# Designing an antibody Fv against a bacterial HTH cro/C1-type protein

The target was a bacterial HTH cro/C1-type domain-containing protein, or possibly one domain of it: MSTETIGEKLRHIREEKELPLRKVAALLDIDVAILSKMERGERRITKEVVLKLADIYGYNADDLLVSFLSDKILYEIQDEDLGIEALKVAEERAKYIKANKKK

The starting binder was an antibody Fv: VH: QVQLVQSGAEMKKPGASVKVSCKASGYPITDYHIHWVRQAPGQGLEWMGWINPKIDLENYAQKFQDWVTMTRDTSINTAYMELRLRSDDTAVYYCARPLSESRSLVLEDWGQGTLVTVSS VL: DIQMTQSPSFLSASVGDRVTITCRASQGIRIFVAWYQQKPGKAPKLLIYAASKLQRGVPSRFGGSGSGTEFTLTISSLQPEDFATYYCQQDKYSYLTFGPGTKVEIK

The site centred on a loop, Gly58–Tyr59–Asn60, and its flanking helices. Asp55, Ile56 and Tyr57 preceded the loop, while Ala61, Asp62, Asp63 and Val66 followed it. Lys9, Glu16, Lys17, Leu19 and Leu27 lay alongside.

Binder residues carry H: or L: for the heavy or light chain, and target residues have no prefix. Numbering is sequential along each chain and follows no antibody scheme. All structures and binding outcomes here were predicted by computer, and none was measured. Each round mutated the best design so far, called the reference.

## Round 1: H:H33L, H:S102R and L:Y93G

Modelled against the target, the variant with H:H33L, H:S102R and L:Y93G showed a gain in affinity and became the reference.

H:Ser102, in CDR-H3, had only grazed Ala61. Arginine packed against that residue, made a backbone-to-backbone hydrogen bond with it and formed a salt bridge with Asp62, despite coming near the positive Lys47. In CDR-H1, position 33 exchanged a hydrogen bond to the Asp55 backbone for packing on Gly58. In CDR-L3, glycine gave up the tyrosine's contact with Tyr59 but kept the backbone bond to Asn60.

Nearby, L:Asp91 gained another hydrogen bond to Asn60. A positive side chain suited the acidic helix, but no single mutation could be credited.

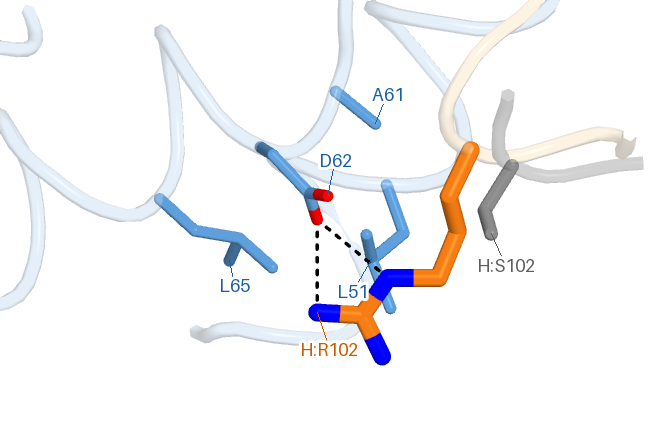
H:S102R beside target Leu51, Ala61, Asp62 and Leu65, with the old side chain gray, the new one orange and target residues blue. Only one of the repeated predictions is pictured each time, with dashes for its possible hydrogen bonds; some don't hold up in repeat predictions, and the text doesn't count them.

## Round 2: L:F32K

The L:F32K variant was predicted to bind far worse and was dropped.

L:Phe32, in CDR-L1, had rested on Asn60, Asp62 and Asp63. With lysine, no reliable binding arrangement emerged, so there were no new contacts to interpret. Two aspartates might seem to invite a positive charge, but a flexible lysine probably could not replace the broad, rigid face of the ring.

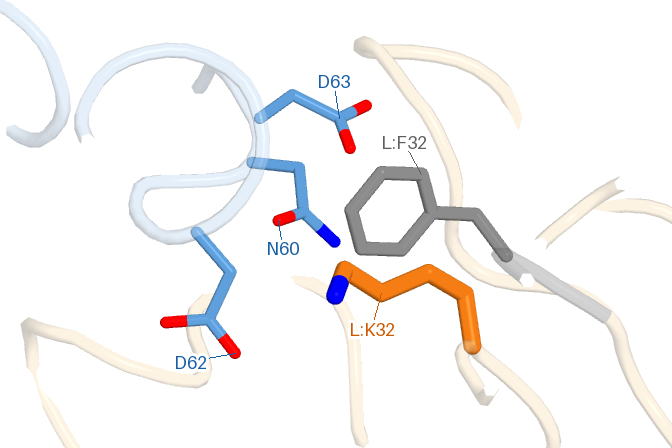
L:F32K with target Asn60, Asp62 and Asp63.

## Round 3: L:R30L

L:R30L was predicted to enhance affinity and was carried forward.

L:Arg30, in CDR-L1, had formed a salt bridge with Asp63 and packed on Val66. Leucine kept only the Val66 contact. L:Gly93 gained a backbone hydrogen bond to Asp63, while L:Lys92 stopped packing on that aspartate. A nonpolar partner for Val66 apparently served better than the arginine, perhaps because exposed salt bridges repay little of the cost of shedding water.

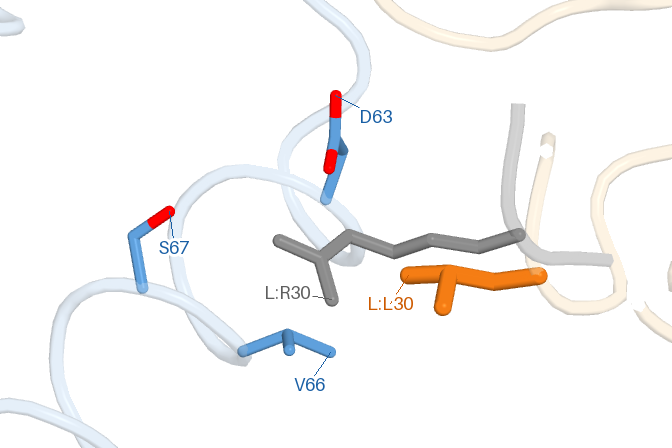
L:R30L with target Asp63, Val66 and Ser67.

## Round 4: H:W50I, H:L105H and L:G93M

With H:W50I, H:L105H and L:G93M, the binder was expected to be much looser than the reference, which stayed in place.

H:Trp50, in CDR-H2, had covered Lys17, Tyr57 and Gly58, whereas the smaller isoleucine reached only Gly58. Histidine at H:105 kept the leucine's Tyr59 contact and bonded to the Gly58 backbone, but no longer packed on Asn60. L:Met93 merely brushed Tyr59 and lost both of glycine's backbone bonds, to Asn60 and Asp63. The hold on the central loop thinned in several places at once, so the cause could not be isolated.

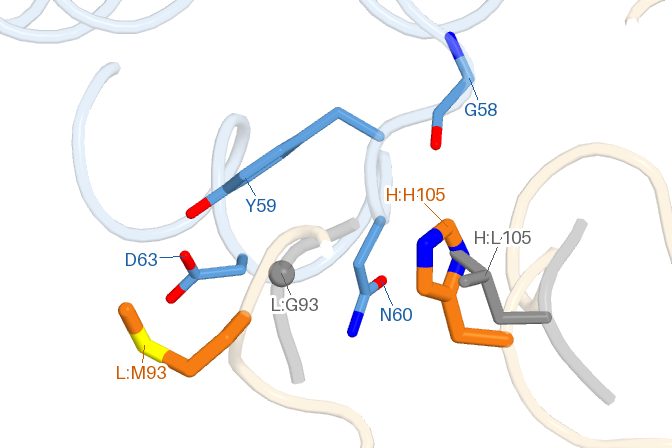
H:L105H and L:G93M with target Gly58, Tyr59, Asn60 and Asp63.

## Round 5: L:F32L

Against the reference, L:F32L lost heavily on predicted binding and was set aside.

Leucine still packed on Asn60 and Asp63 but missed Asp62. CDR-H3 suffered too: H:Arg102 lost its backbone bond to Ala61, H:Arg103 its packing on Asp62 and H:Leu105 its packing on Tyr59. Hydrophobicity alone was apparently insufficient, and the ring may have helped seat the neighbouring heavy-chain loop.

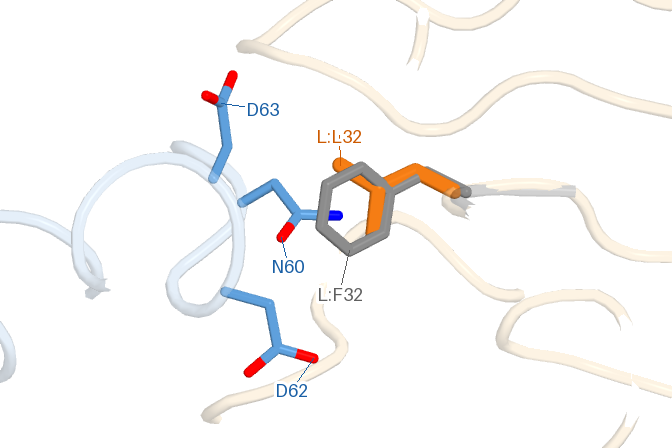
L:F32L with target Asn60, Asp62 and Asp63.

## Round 6: H:D31E

Modelled against the target, H:D31E gave essentially no change in affinity and was not kept.

Neither aspartate nor glutamate at this CDR-H1 position made a lasting target contact. Lengthening the side chain by one carbon, with the same charge, probably left the interface undisturbed.

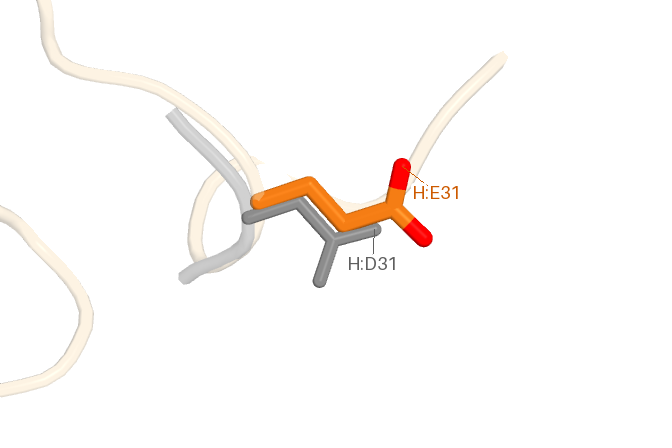
H:D31E, with no target residue near enough to be drawn.

## Round 7: H:E58T, H:E101S and L:S94D

The variant combining H:E58T, H:E101S and L:S94D was a keeper: it was predicted to bind better and became the reference.

L:Asp94, in CDR-L3, preserved the serine's packing on Tyr59 and added a salt bridge to Lys17, although it also approached the negative Glu16. H:Trp50 lost its own Lys17 contact. H:58 had no steady partner before or after, and H:101 went from none to a faint touch on Asp55.

The salt bridge was the most visible gain, but removing two glutamates might also have eased repulsion from the target's aspartates. The round could not separate these effects.

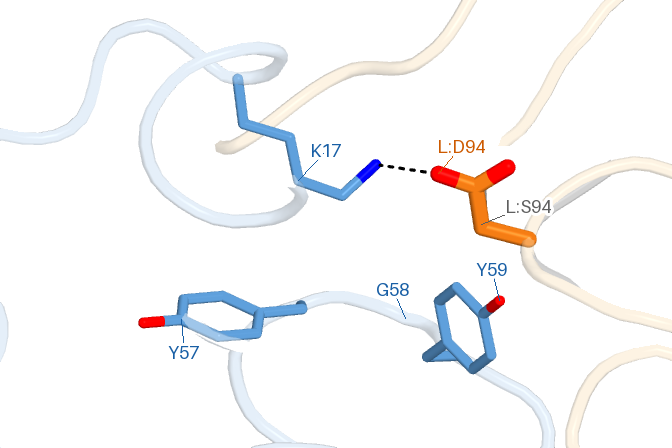
L:S94D with target Lys17, Tyr57, Gly58 and Tyr59.

## Round 8: H:I55K, H:L57N and L:G93E

Together, H:I55K, H:L57N and L:G93E were predicted to lower affinity sharply, and none was retained.

In CDR-H2, H:Ile55 had packed on Leu27 and Ile56, and H:Leu57 on Lys17 and Leu19. Their polar replacements made only glancing contacts, and the neighbouring H:Lys54 lost its salt bridge to Asp55. L:Glu93 packed on Tyr59 and kept the Asn60 backbone bond but lost the bond to Asp63. Polar groups probably suited the hydrophobic patch poorly, though the glutamate may have shared the blame.

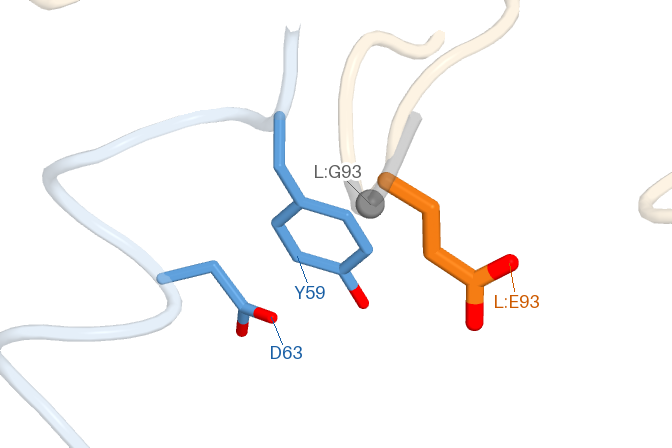
L:G93E with target Tyr59 and Asp63.

## Round 9: L:F32T

L:F32T was expected to leave the binder looser than the reference and was discarded.

The short threonine only skimmed Asn60 and reached neither aspartate. Across the interface, CDR-H2 lost a hydrogen bond and a salt bridge to Asp55, along with packing on Ile56. This again suggested that the ring steadied the whole complex. The contacts did not explain why the penalty was milder than with leucine.

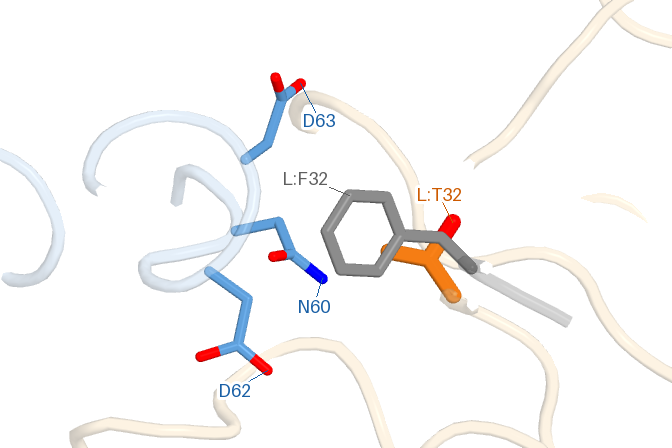
L:F32T with target Asn60, Asp62 and Asp63.

## Round 10: H:K54H, L:R30L's leucine to glutamate (L:L30E) and L:K92D

Against the reference, H:K54H, L:L30E and L:K92D lost by a wide margin on predicted binding and were rejected.

Histidine at H:54 gave up the Asp55 salt bridge. L:Glu30 abandoned Val66, and L:Asp92 forfeited the lysine's salt bridge to Asp63. Both new carboxylates sat close to Asp63, which also lost its bond to L:Gly93. Although L:Lys92 had been near the like-charged Lys9, any relief was probably outweighed by lost ion pairs and new repulsion.

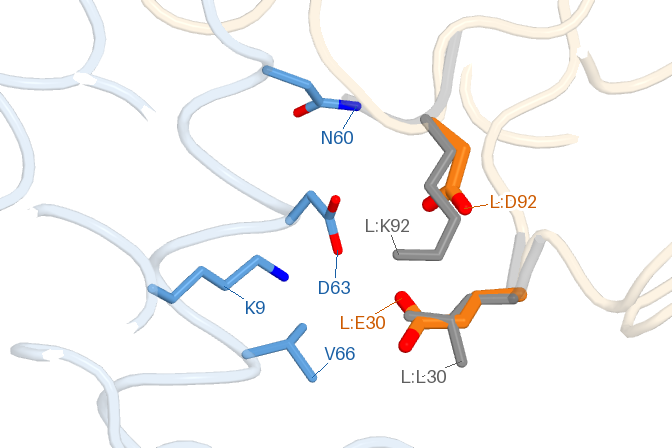
L:K92D and L:L30E with target Lys9, Asn60, Asp63 and Val66.

## Round 11: H:S104I

Modelled against the target, H:S104I showed a loss in affinity, so serine stayed.

H:Ser104, in CDR-H3, had lightly touched Gly58, Tyr59 and Asn60. Isoleucine packed properly on the first two, and H:Leu57 gained contact with Tyr57, but H:Leu105 came off both Tyr59 and Asn60. The branched side chain seemed to have gained its contacts by displacing a more useful neighbour.

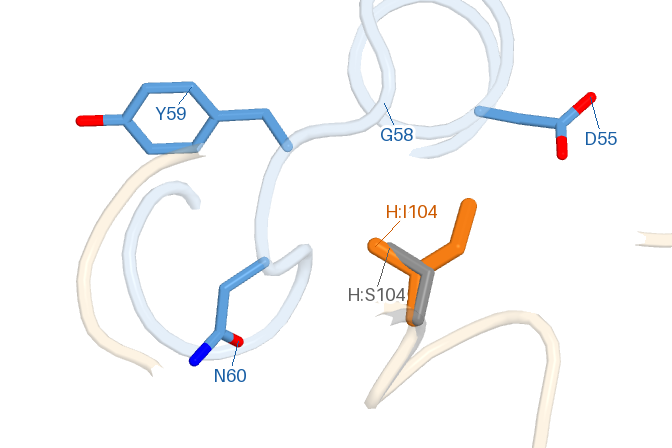
H:S104I with target Asp55, Gly58, Tyr59 and Asn60.

## Round 12: H:L57W, L:L30I and L:F32Y

The variant with H:L57W, L:L30I and L:F32Y was predicted to bind far worse and was dropped.

H:Trp57 left Lys17 and spread over Leu19, Leu27 and Ile56. L:Ile30 lost Val66 and just grazed Asp63, while L:Tyr32 kept both aspartates but lost Asn60. The H:Lys54 salt bridge and the L:Gly93 bond to Asp63 also disappeared. Even conservative light-chain mutations may have upset a close fit, but the bulky tryptophan could equally have been responsible.

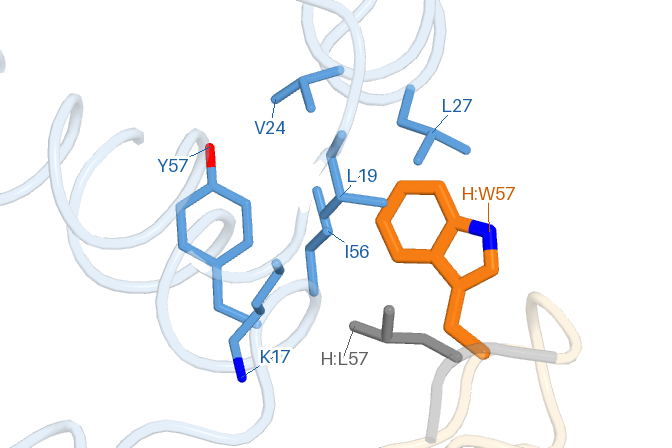
H:L57W with target Lys17, Leu19, Val24, Leu27, Ile56 and Tyr57.

## Round 13: H:W50T, H:R102F and L:D91T

The combination of H:W50T, H:R102F and L:D91T was computed to be strongly affinity-lowering and was not adopted.

Threonine at H:50 made no steady contact, leaving the tryptophan's packing on Tyr57 and Gly58 unreplaced. H:Phe102 kept the Ala61 contacts and added Leu51, but lost the Asp62 salt bridge. L:Thr91 retained the backbone bond to Asn60 without the aspartate's additional hydrogen bond. The extra nonpolar contact apparently could not offset these combined losses.

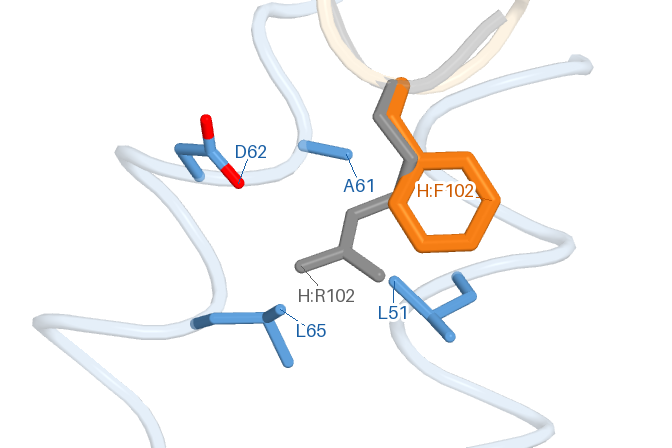
H:R102F with target Leu51, Ala61, Asp62 and Leu65.

## Round 14: L:L30M

With L:L30M, predicted binding was about on par with the reference, and leucine was retained.

Methionine packed on Val66 as leucine had, and L:Lys92 regained its packing on Asp63. Either nonpolar side chain seemed able to reach the valine.

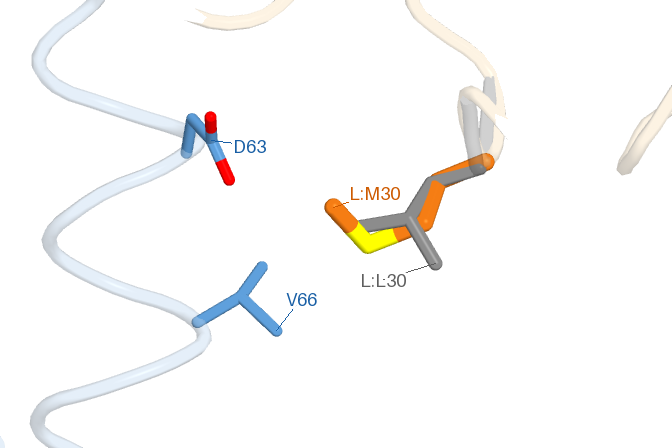
L:L30M with target Asp63 and Val66.

## Round 15: H:R103S, L:F32H and L:G93I

Against the reference, H:R103S, L:F32H and L:G93I fell far behind on predicted binding and were rejected.

The variant could not be placed reliably on the target. It had removed H:Arg103, which packed on and ion-paired with Asp62, along with the L:Phe32 ring and the glycine bonded to Asn60 and Asp63. All three had engaged the same short stretch, but their separate contributions remained unknown.

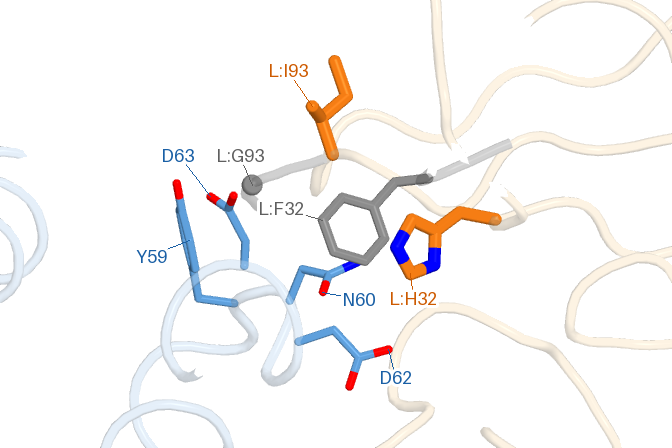
L:F32H and L:G93I with target Tyr59, Asn60, Asp62 and Asp63.

## The resulting design

The best design overall was the reference established in round 7: VH: QVQLVQSGAEMKKPGASVKVSCKASGYPITDYLIHWVRQAPGQGLEWMGWINPKIDLTNYAQKFQDWVTMTRDTSINTAYMELRLRSDDTAVYYCARPLSSRRSLVLEDWGQGTLVTVSS VL: DIQMTQSPSFLSASVGDRVTITCRASQGILIFVAWYQQKPGKAPKLLIYAASKLQRGVPSRFGGSGSGTEFTLTISSLQPEDFATYYCQQDKGDYLTFGPGTKVEIK

It carried H:H33L, H:E58T, H:E101S, H:S102R, L:R30L, L:Y93G and L:S94D. Its predicted binding was far better than that of the starting Fv, and its interface was modelled with confidence.

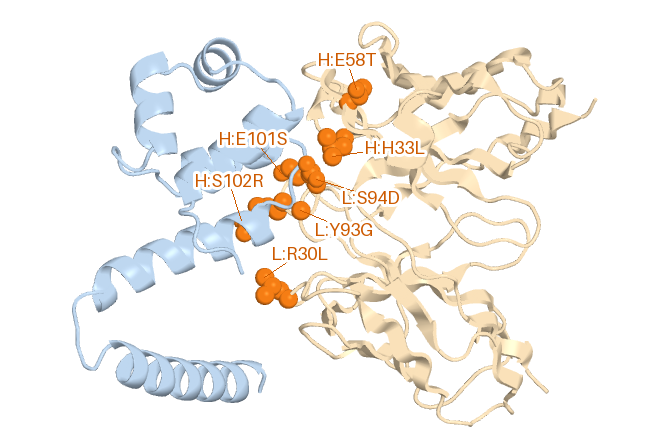
The whole final complex, with the target pale blue, the binder pale orange and side chains that differ from the start as orange spheres.

## What this target wanted from a binder

Single mutations gave the firmest lessons. The predictions favored phenylalanine at L:32 over Asn60, Asp62 and Asp63, where lysine, leucine and threonine all fared worse. They favored leucine or methionine at L:30 against Val66, and serine over isoleucine at H:104, leaving H:Leu105 room on Tyr59 and Asn60.

Other preferences were inferred from contacts and combined mutations. The favored design paired H:Arg102 and H:Arg103 with Asp62, H:Lys54 with Asp55, L:Lys92 with Asp63 and L:Asp94 with Lys17. H:Trp50 and H:Leu33 packed around Gly58, while H:Ile55 and H:Leu57 covered the patch formed by Leu19, Leu27 and Ile56. Hydrogen bonds came from H:Asn52 to the Asp55 and Ile56 backbone, and from L:Asp91 and L:Gly93 to Asn60.

With the same caution, the predictions argued against carboxylates beside Asp63, polar residues on the hydrophobic patch, a smaller side chain at H:50 and bulk at L:93.